# Nanobody mutations against a Variovorax cupin

The target is a cupin domain-containing protein from Variovorax.

Target sequence: MAIPHASSGQVVNLRALDVEAAETCALLKAGDIEIMWLVLPAGKQVQSHAVSTSMTLHCVRGRVEVQLDGNMKLLEADQVMYLAGGLPHGLHALEESRLLMTLVLPAIRTD

Starting nanobody, numbered sequentially along the chain: DVQLQASGGGSVQAGGSLRLSCVASQNIFSFAELGWYRQVPGSQRERVALILTGFIEYAGSVEGRFTISRDNAKNSIYLQMNNLKPEDSAVYYCRAVGKGDYWGQGTQVTVSS

Computed backbone of the complex, before any changes:
């Protein structure tokens, strides 16, 4: 079963996700924001495409190296990193890790 | 209500390739998760590929051999399966998750040794 998307005002309990969501998943996608729960086993390497919009990476537990434009930054539990749009990045979990990724979505013309 | 139509399965010799397609009745950009799962009789469905905005992940058993992709203009998700092995034989289901959780009807893949 998929994790139900959170509605406006609904509280998401990350401790429950750590038990119940054993795999990477989306938590919600609204018109302007998407939030994802990343489950990274120790040693997992992930190469993501650059996206045009800004995002944050919040390491909930574990330790992850974030590869940025030829450099590496360590992201540990309870730390948050901002990434500007268009910046390619890779992830390398040094131990079993859980990240909360928040991504700004492109505006949809509605006028 | 969202409908997903999976196709492209069939029989192939080991080492061969197949391309699965899944067409949605709605714009696929609105879904938070798109993916492919597979199931053999008597087992639970297992995820083989996931695509989120800016993030793609594969099961270890298929990494390097399978490629998930999307075509928003055609409201379609694909799974290119290369170097197929007998253990890849299963019914393959596409899935789209947004406000609801929707599954395709499945397409059989059979790989002969």
């Amino acid at each position: 079963m998929a994790i139900p998307h959170a509605s406006s005002g609904q509280v998401v309990n990350l401790r429950a996700l750590d038990v119940e969501a054993a795999e990477t998943c989306a938590l919600l996608k609204a018109g302007d924001i998407e939030i994802m729960w990343l489950v990274l086993p120790a040693g997992k390497q992930v190469q993501s495409h650059a996206v045009s919009t800004s995002m944050t990476l919040h390491c909930v537990r574990g330790r992850v190296e974030v590869q940025l434009d030829g450099n590496m930054k360590l992201l540990e539990a309870d730390q948050v990193m901002y990434l500007a749009g268009g910046l390619p990045h890779g992830l390398h979990a040094l131990e079993e890790s859980r990240l909360l990724m928040t991504l700004v979505l492109p505006a949809i013309r509605t006028d | 209500d969202v409908q997903l139509q999976a196709s492209g399965g069939g029989s192939v010799q080991a080492g061969g390739s197949l391309r699965l397609s899944c067409v949605a009745s709605q714009n696929i950009f609105s879904f938070a998760e798109l993916g492919w799962y597979r199931q053999v009789p008597g087992s639970q469905r297992e995820r083989v590929a996931l695509i989120l905005t800016g993030f793609i992940e594969y099961a270890g058993s298929v990494e390097g051999r399978f490629t998930i992709s999307r075509d928003n203009a055609k409201n379609s998700i694909y799974l290119q399966m290369n170097n197929l092995k007998p253990e890849d034989s299963a019914v393959y289901y596409c899935r789209a998750v947004g406000k609801g959780d929707y599954w395709g009807q499945g397409t059989q893949v059979t790989v002969s040794s």

Every structure and outcome here is computed rather than measured, so the effects on binding are plausible predictions and no more.

## CDR2 and the flanking loops

The first variant, T53→W in CDR2, ranks about level with the starting design and is not kept. Threonine hydrogen-bonds to target E34 and touches L103. Tryptophan instead lies among target L38, V46, M55, L91, M101 and L103 and hydrogen-bonds to H49 and H89. The nanobody docks differently, however, so these contacts belong to another arrangement rather than adding to the old one.

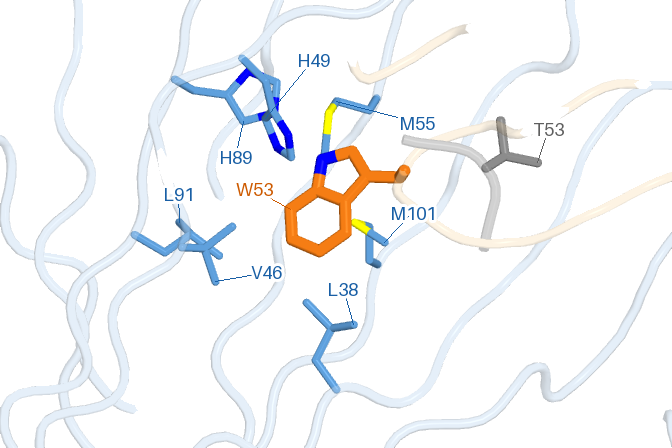
T53→W near target L38, H49 and H89, with the old side chain gray, the new one orange and target residues blue. In every panel, a dashed line is a polar contact in that particular model; only those that persist from model to model count as bonds in the text.

D101→S in CDR3 also leaves the ranking essentially unchanged. Aspartate rests against target A2, whereas serine has no lasting partner, which suggests that this contact is worth little. The starting design remains the current lead.

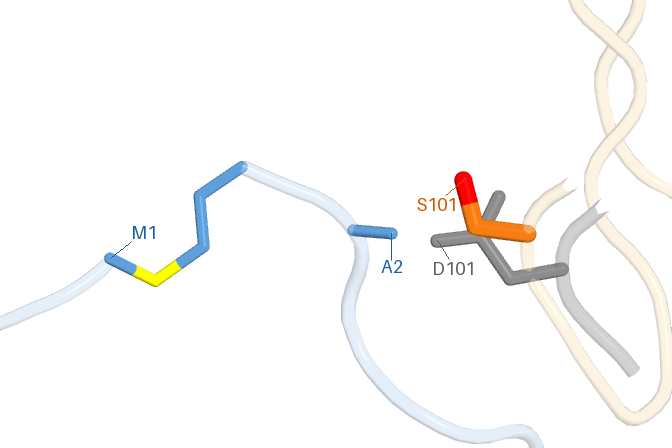
D101→S beside target M1 and A2.

With F31→Y/E33→L/Y58→Q, the design ranks far lower, and no reliable complex emerges. In the lead, the backbone of CDR1 residue F31 hydrogen-bonds to target K29, while Y58 in CDR2 only grazes K44. E33, also in CDR1, hydrogen-bonds to the backbone of target A26. Leucine's side chain cannot make that bond, a possible cause, although the mutations are not tested separately.

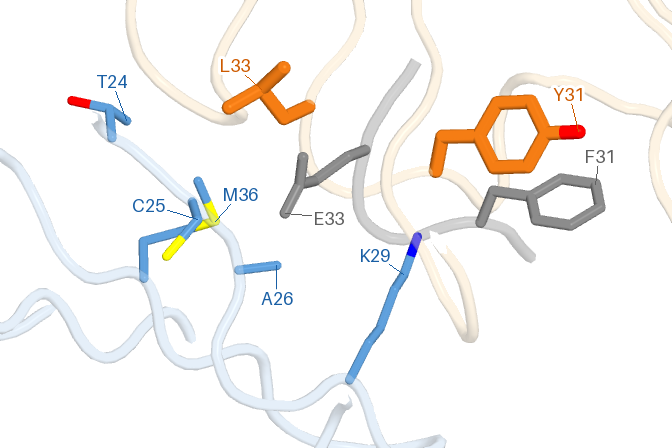
E33→L and F31→Y with target C25, A26 and K29.

F55→W in CDR2 ranks higher and becomes the current lead. Phenylalanine touches target T24, L38 and V46. The larger indole keeps L38 and V46 and reaches L40 and L91, plausibly covering this hydrophobic patch more fully. Meanwhile, binder E57 gains a hydrogen bond to target T24.

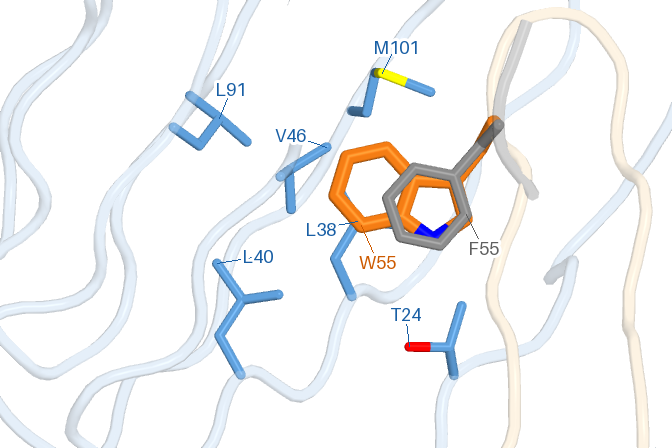
F55→W among target L38, L40, V46 and L91.

Nearby, L52→F ranks lower and is dropped. Leucine contacts target M36, and the ring adds T24, C25 and A26. But binder E33 loses its contact with C25 and its bond to the A26 backbone, and binder L50 leaves T24. The rigid ring seems to gain surface at its neighbors' expense.

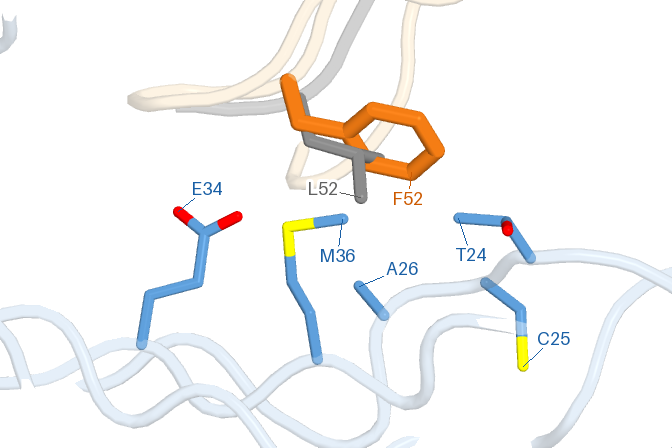
L52→F beside target T24, C25, A26 and M36.

The combination L52→N/W55→M/D101→G falls far lower, with no dependable placement on the target. It puts a polar amide where leucine met target M36, removes the indole from the hydrophobic patch, and deletes a side chain that only skimmed the target's N-terminus. The CDR2 mutations are the likelier causes, but neither is isolated.

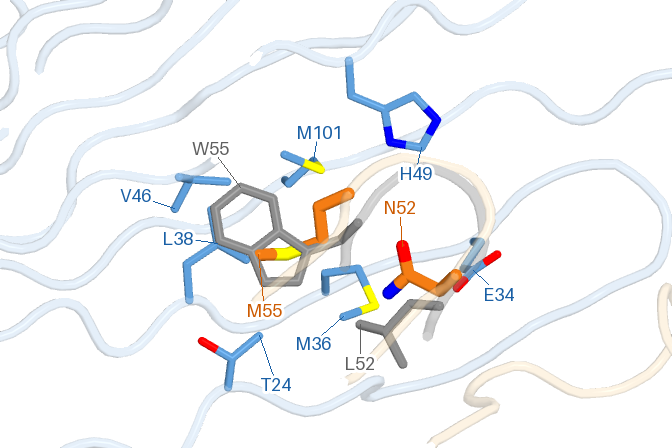
W55→M and L52→N with target M36, L38 and V46.

Y58→D makes no appreciable difference to the ranking and is set aside. Neither residue holds a stable contact with the target. Binder W55 picks up target T24, without evident benefit.

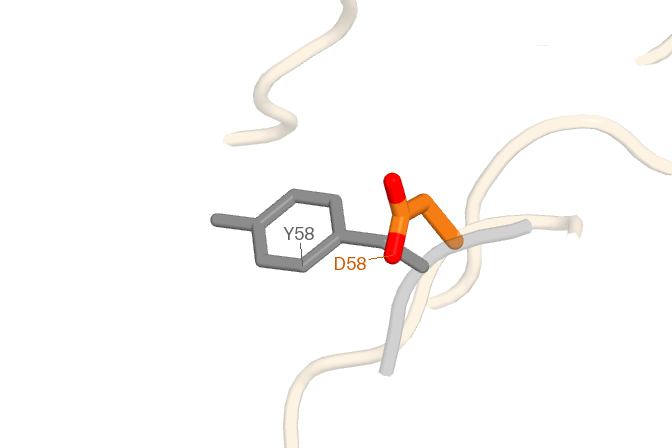
Y58→D, with no target residue close enough to draw.

## CDR1 and the surface around target T24

L50→N in CDR2 ranks lower than the current lead. Leucine sits against target T24, which asparagine hardly reaches. Binder L52 gains target C25 and A26, and W55 gains T24, yet these additions apparently cannot replace leucine's nonpolar contact.

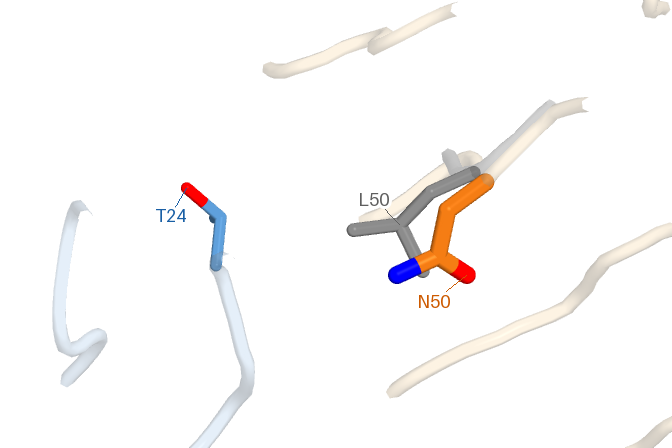
L50→N next to target T24.

In CDR1, F29→Y ranks on a par with the lead and is not adopted. The hydrogen bond to target K29 persists, as expected for one made by the binder's backbone. Tyrosine also touches target I108, to no clear advantage.

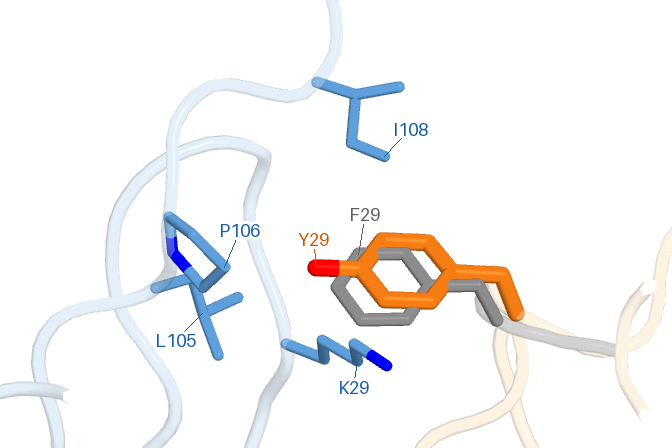
F29→Y near target K29, L105, P106 and I108.

F31→L likewise neither raises nor lowers the design appreciably. The backbone hydrogen bond to target K29 fades to a slight touch, so neither that bond nor the ring appears essential. F31 stays.

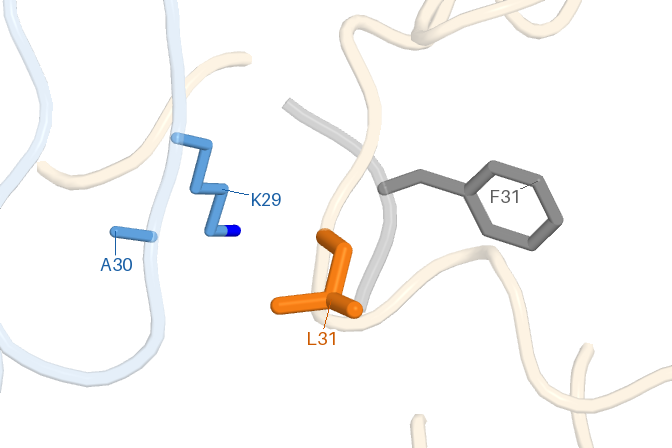
F31→L beside target K29 and A30.

L50→H ranks far lower, and the prediction finds no convincing pose to examine. Histidine replaces the leucine that met target T24 with a polar ring. Taken with the asparagine variant, this suggests that the site prefers an aliphatic side chain.

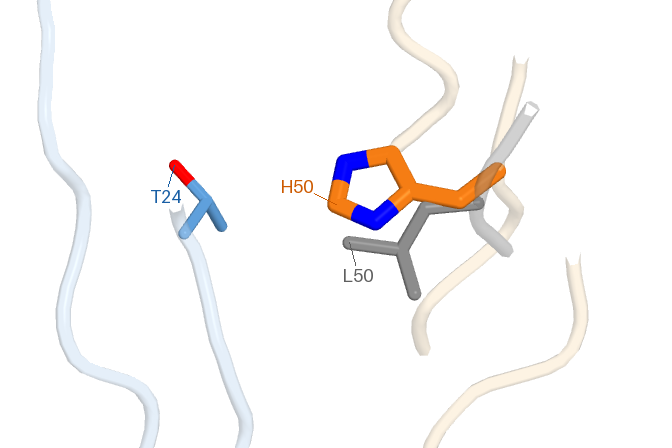
L50→H next to target T24.

The CDR1 pair F29→W/A32→G ranks higher, and both mutations enter the current lead. Tryptophan keeps the backbone bond to target K29 and also lies against that lysine, whose long methylene chain suits an aromatic face. Glycine gives up alanine's contact with K29 and only brushes its surroundings, while binder G98 gains a backbone-to-backbone hydrogen bond with target H5. Removing the methyl may allow a closer approach, but the credit cannot be divided.

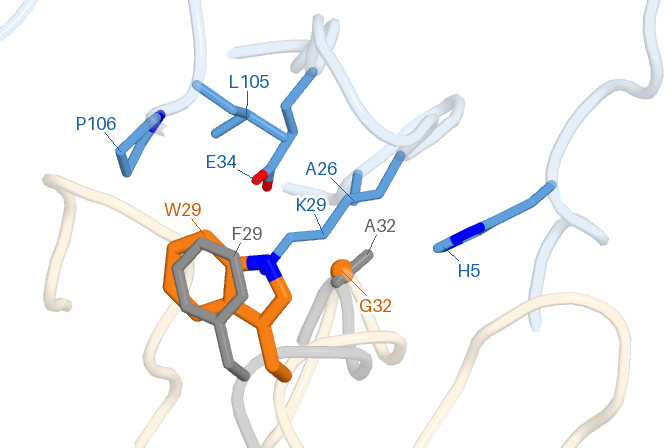
F29→W and A32→G with target H5, A26, K29 and E34.

G32→Y/E57→Q/D101→S ranks far lower. Tyrosine presses against target H5 and K29, glutamine keeps the bond to T24 while reaching K44 and the V39 backbone, and serine loses a faint contact with A2. The pose shifts: binder E63 gains a salt bridge to target K44, but binder T53 loses its hydrogen bond to K29. Since D101→S was neutral earlier, bulk at position 32 is a reasonable, unproven suspect.

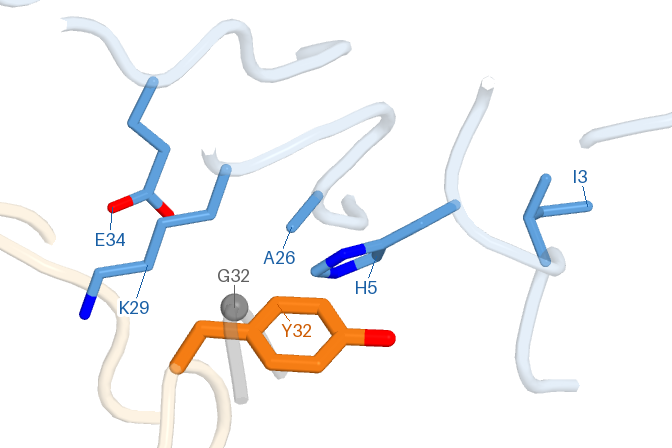
G32→Y among target I3, H5, A26 and K29.

## Around target A26, E34 and M36

L52→M ranks higher and is carried forward as the current lead. Methionine retains leucine's contact with target M36 and extends to C25 and A26. Phenylalanine reached these too, but disrupted the contacts of binder E33 and L50. A flexible, unbranched chain can probably fill the space without that cost.

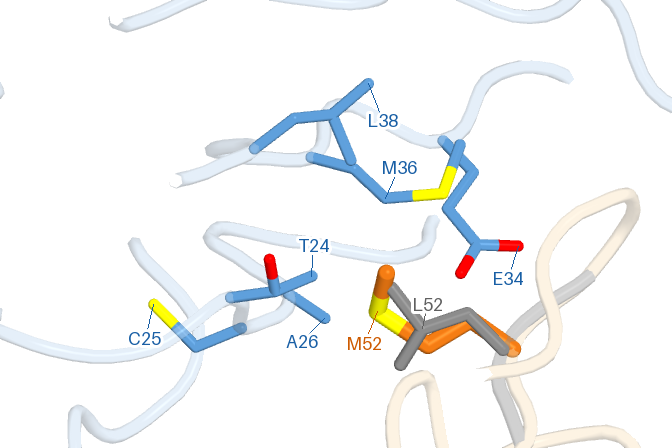
L52→M beside target C25, A26 and M36.

After T53→K, the design ranks far lower. Lysine still touches target L103 and L105 but loses threonine's hydrogen bonds to K29 and E34. Binder W29 also slips off the K29 side chain, and V97 loses its backbone bond to target H5. Although target E34 might seem to invite a positive charge, a long lysine near K29 probably fits poorly where a short hydroxyl served both residues.

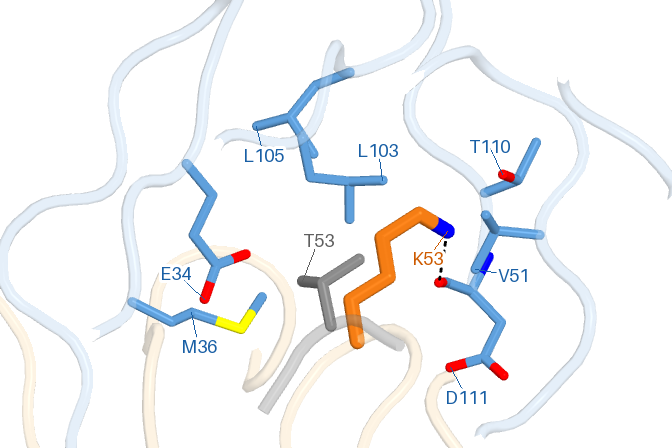
T53→K near target E34, L103 and L105.

G32→S ranks lower, so glycine stays. Serine hydrogen-bonds to target H5, as glycine's backbone does in the lead, and adds contact with K29. Other small gains appear, but binder W29 no longer lies against target K29 and T53 loses its bond to it. Even a small side chain here seems to disturb the arrangement around that lysine.

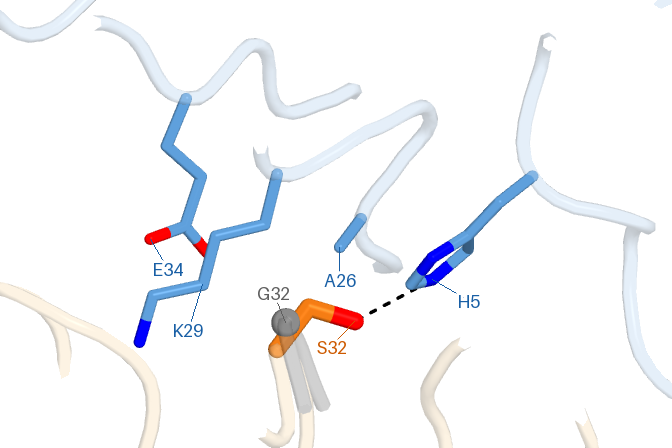
G32→S among target H5, A26, K29 and E34.

## CDR3 and the target's N-terminus

S30→T/R95→H/V97→N ranks higher and takes over as the current lead. In CDR1, threonine is as marginal a contact as serine. In CDR3, histidine only grazes target A2, which arginine contacted more fully. Asparagine trades valine's backbone bond to target H5 for a hydrogen bond to the I3 backbone, a natural partner for an amide. Binder G98 also loses its bond to H5, and W55 leaves target T24. These contacts do not clearly explain the gain, and no mutation can be credited alone.

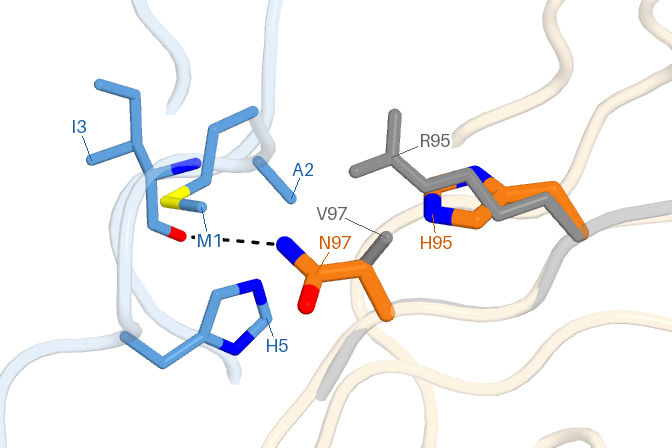
V97→N and R95→H with target M1, A2, I3 and H5.

D101→F ranks far lower and is discarded. Aspartate scarcely meets target A2, whereas the ring contacts A2, I3 and P4. The added contacts leave the drop unexplained, though the neutral serine variant suggests that bulk matters more than the lost charge.

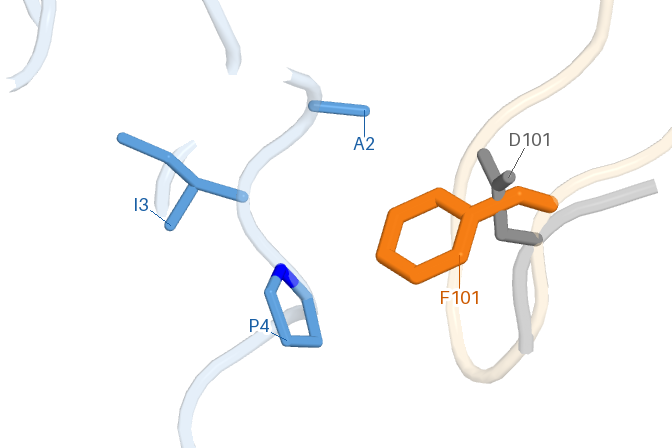
D101→F beside target A2, I3 and P4.

## The interface as a whole

The best design carries F29→W/S30→T/A32→G/L52→M/F55→W/R95→H/V97→N. It ranks far higher than the starting nanobody, and its interface is predicted with confidence.

Final sequence: DVQLQASGGGSVQAGGSLRLSCVASQNIWTFGELGWYRQVPGSQRERVALIMTGWIEYAGSVEGRFTISRDNAKNSIYLQMNNLKPEDSAVYYCHANGKGDYWGQGTQVTVSS

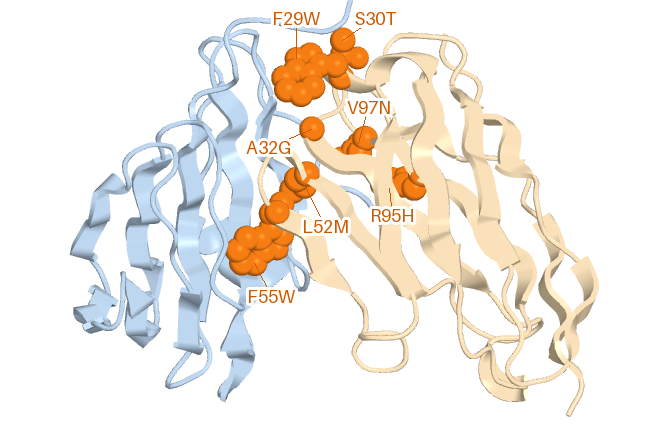
The final complex, with the target pale blue, the binder pale orange and side chains that differ from the start as orange spheres.

The predictions favor a hydrophobic CDR2 with carefully matched shapes. Binder position 55 suits tryptophan, which covers target L38, L40, V46, L91 and M101. Position 52 suits a flexible methionine against target C25, A26 and M36, and position 50 does best with leucine against T24.

Polar contacts surround this core. Binder T53 hydrogen-bonds to target K29 and E34, E33 to the A26 backbone, and E57 to T24. Framework R47 forms a salt bridge with target E23 and bonds to the T24 backbone, though it was never varied. In CDR1, the favored pairing is tryptophan at 29, against target K29, L105, P106 and R109, with glycine at 32. In CDR3, N97 bonds to the target's I3 backbone, although its separate contribution is unknown.

The predictions disfavor polar replacements at binder position 50, phenylalanine at 52 or 101, lysine at 53, and serine, and probably anything larger, at 32. Positions 31 and 58 appear more tolerant. Extra contacts alone are a poor guide: on this target, a promising side chain is one that fits while preserving its neighbors' interactions around A26 and K29.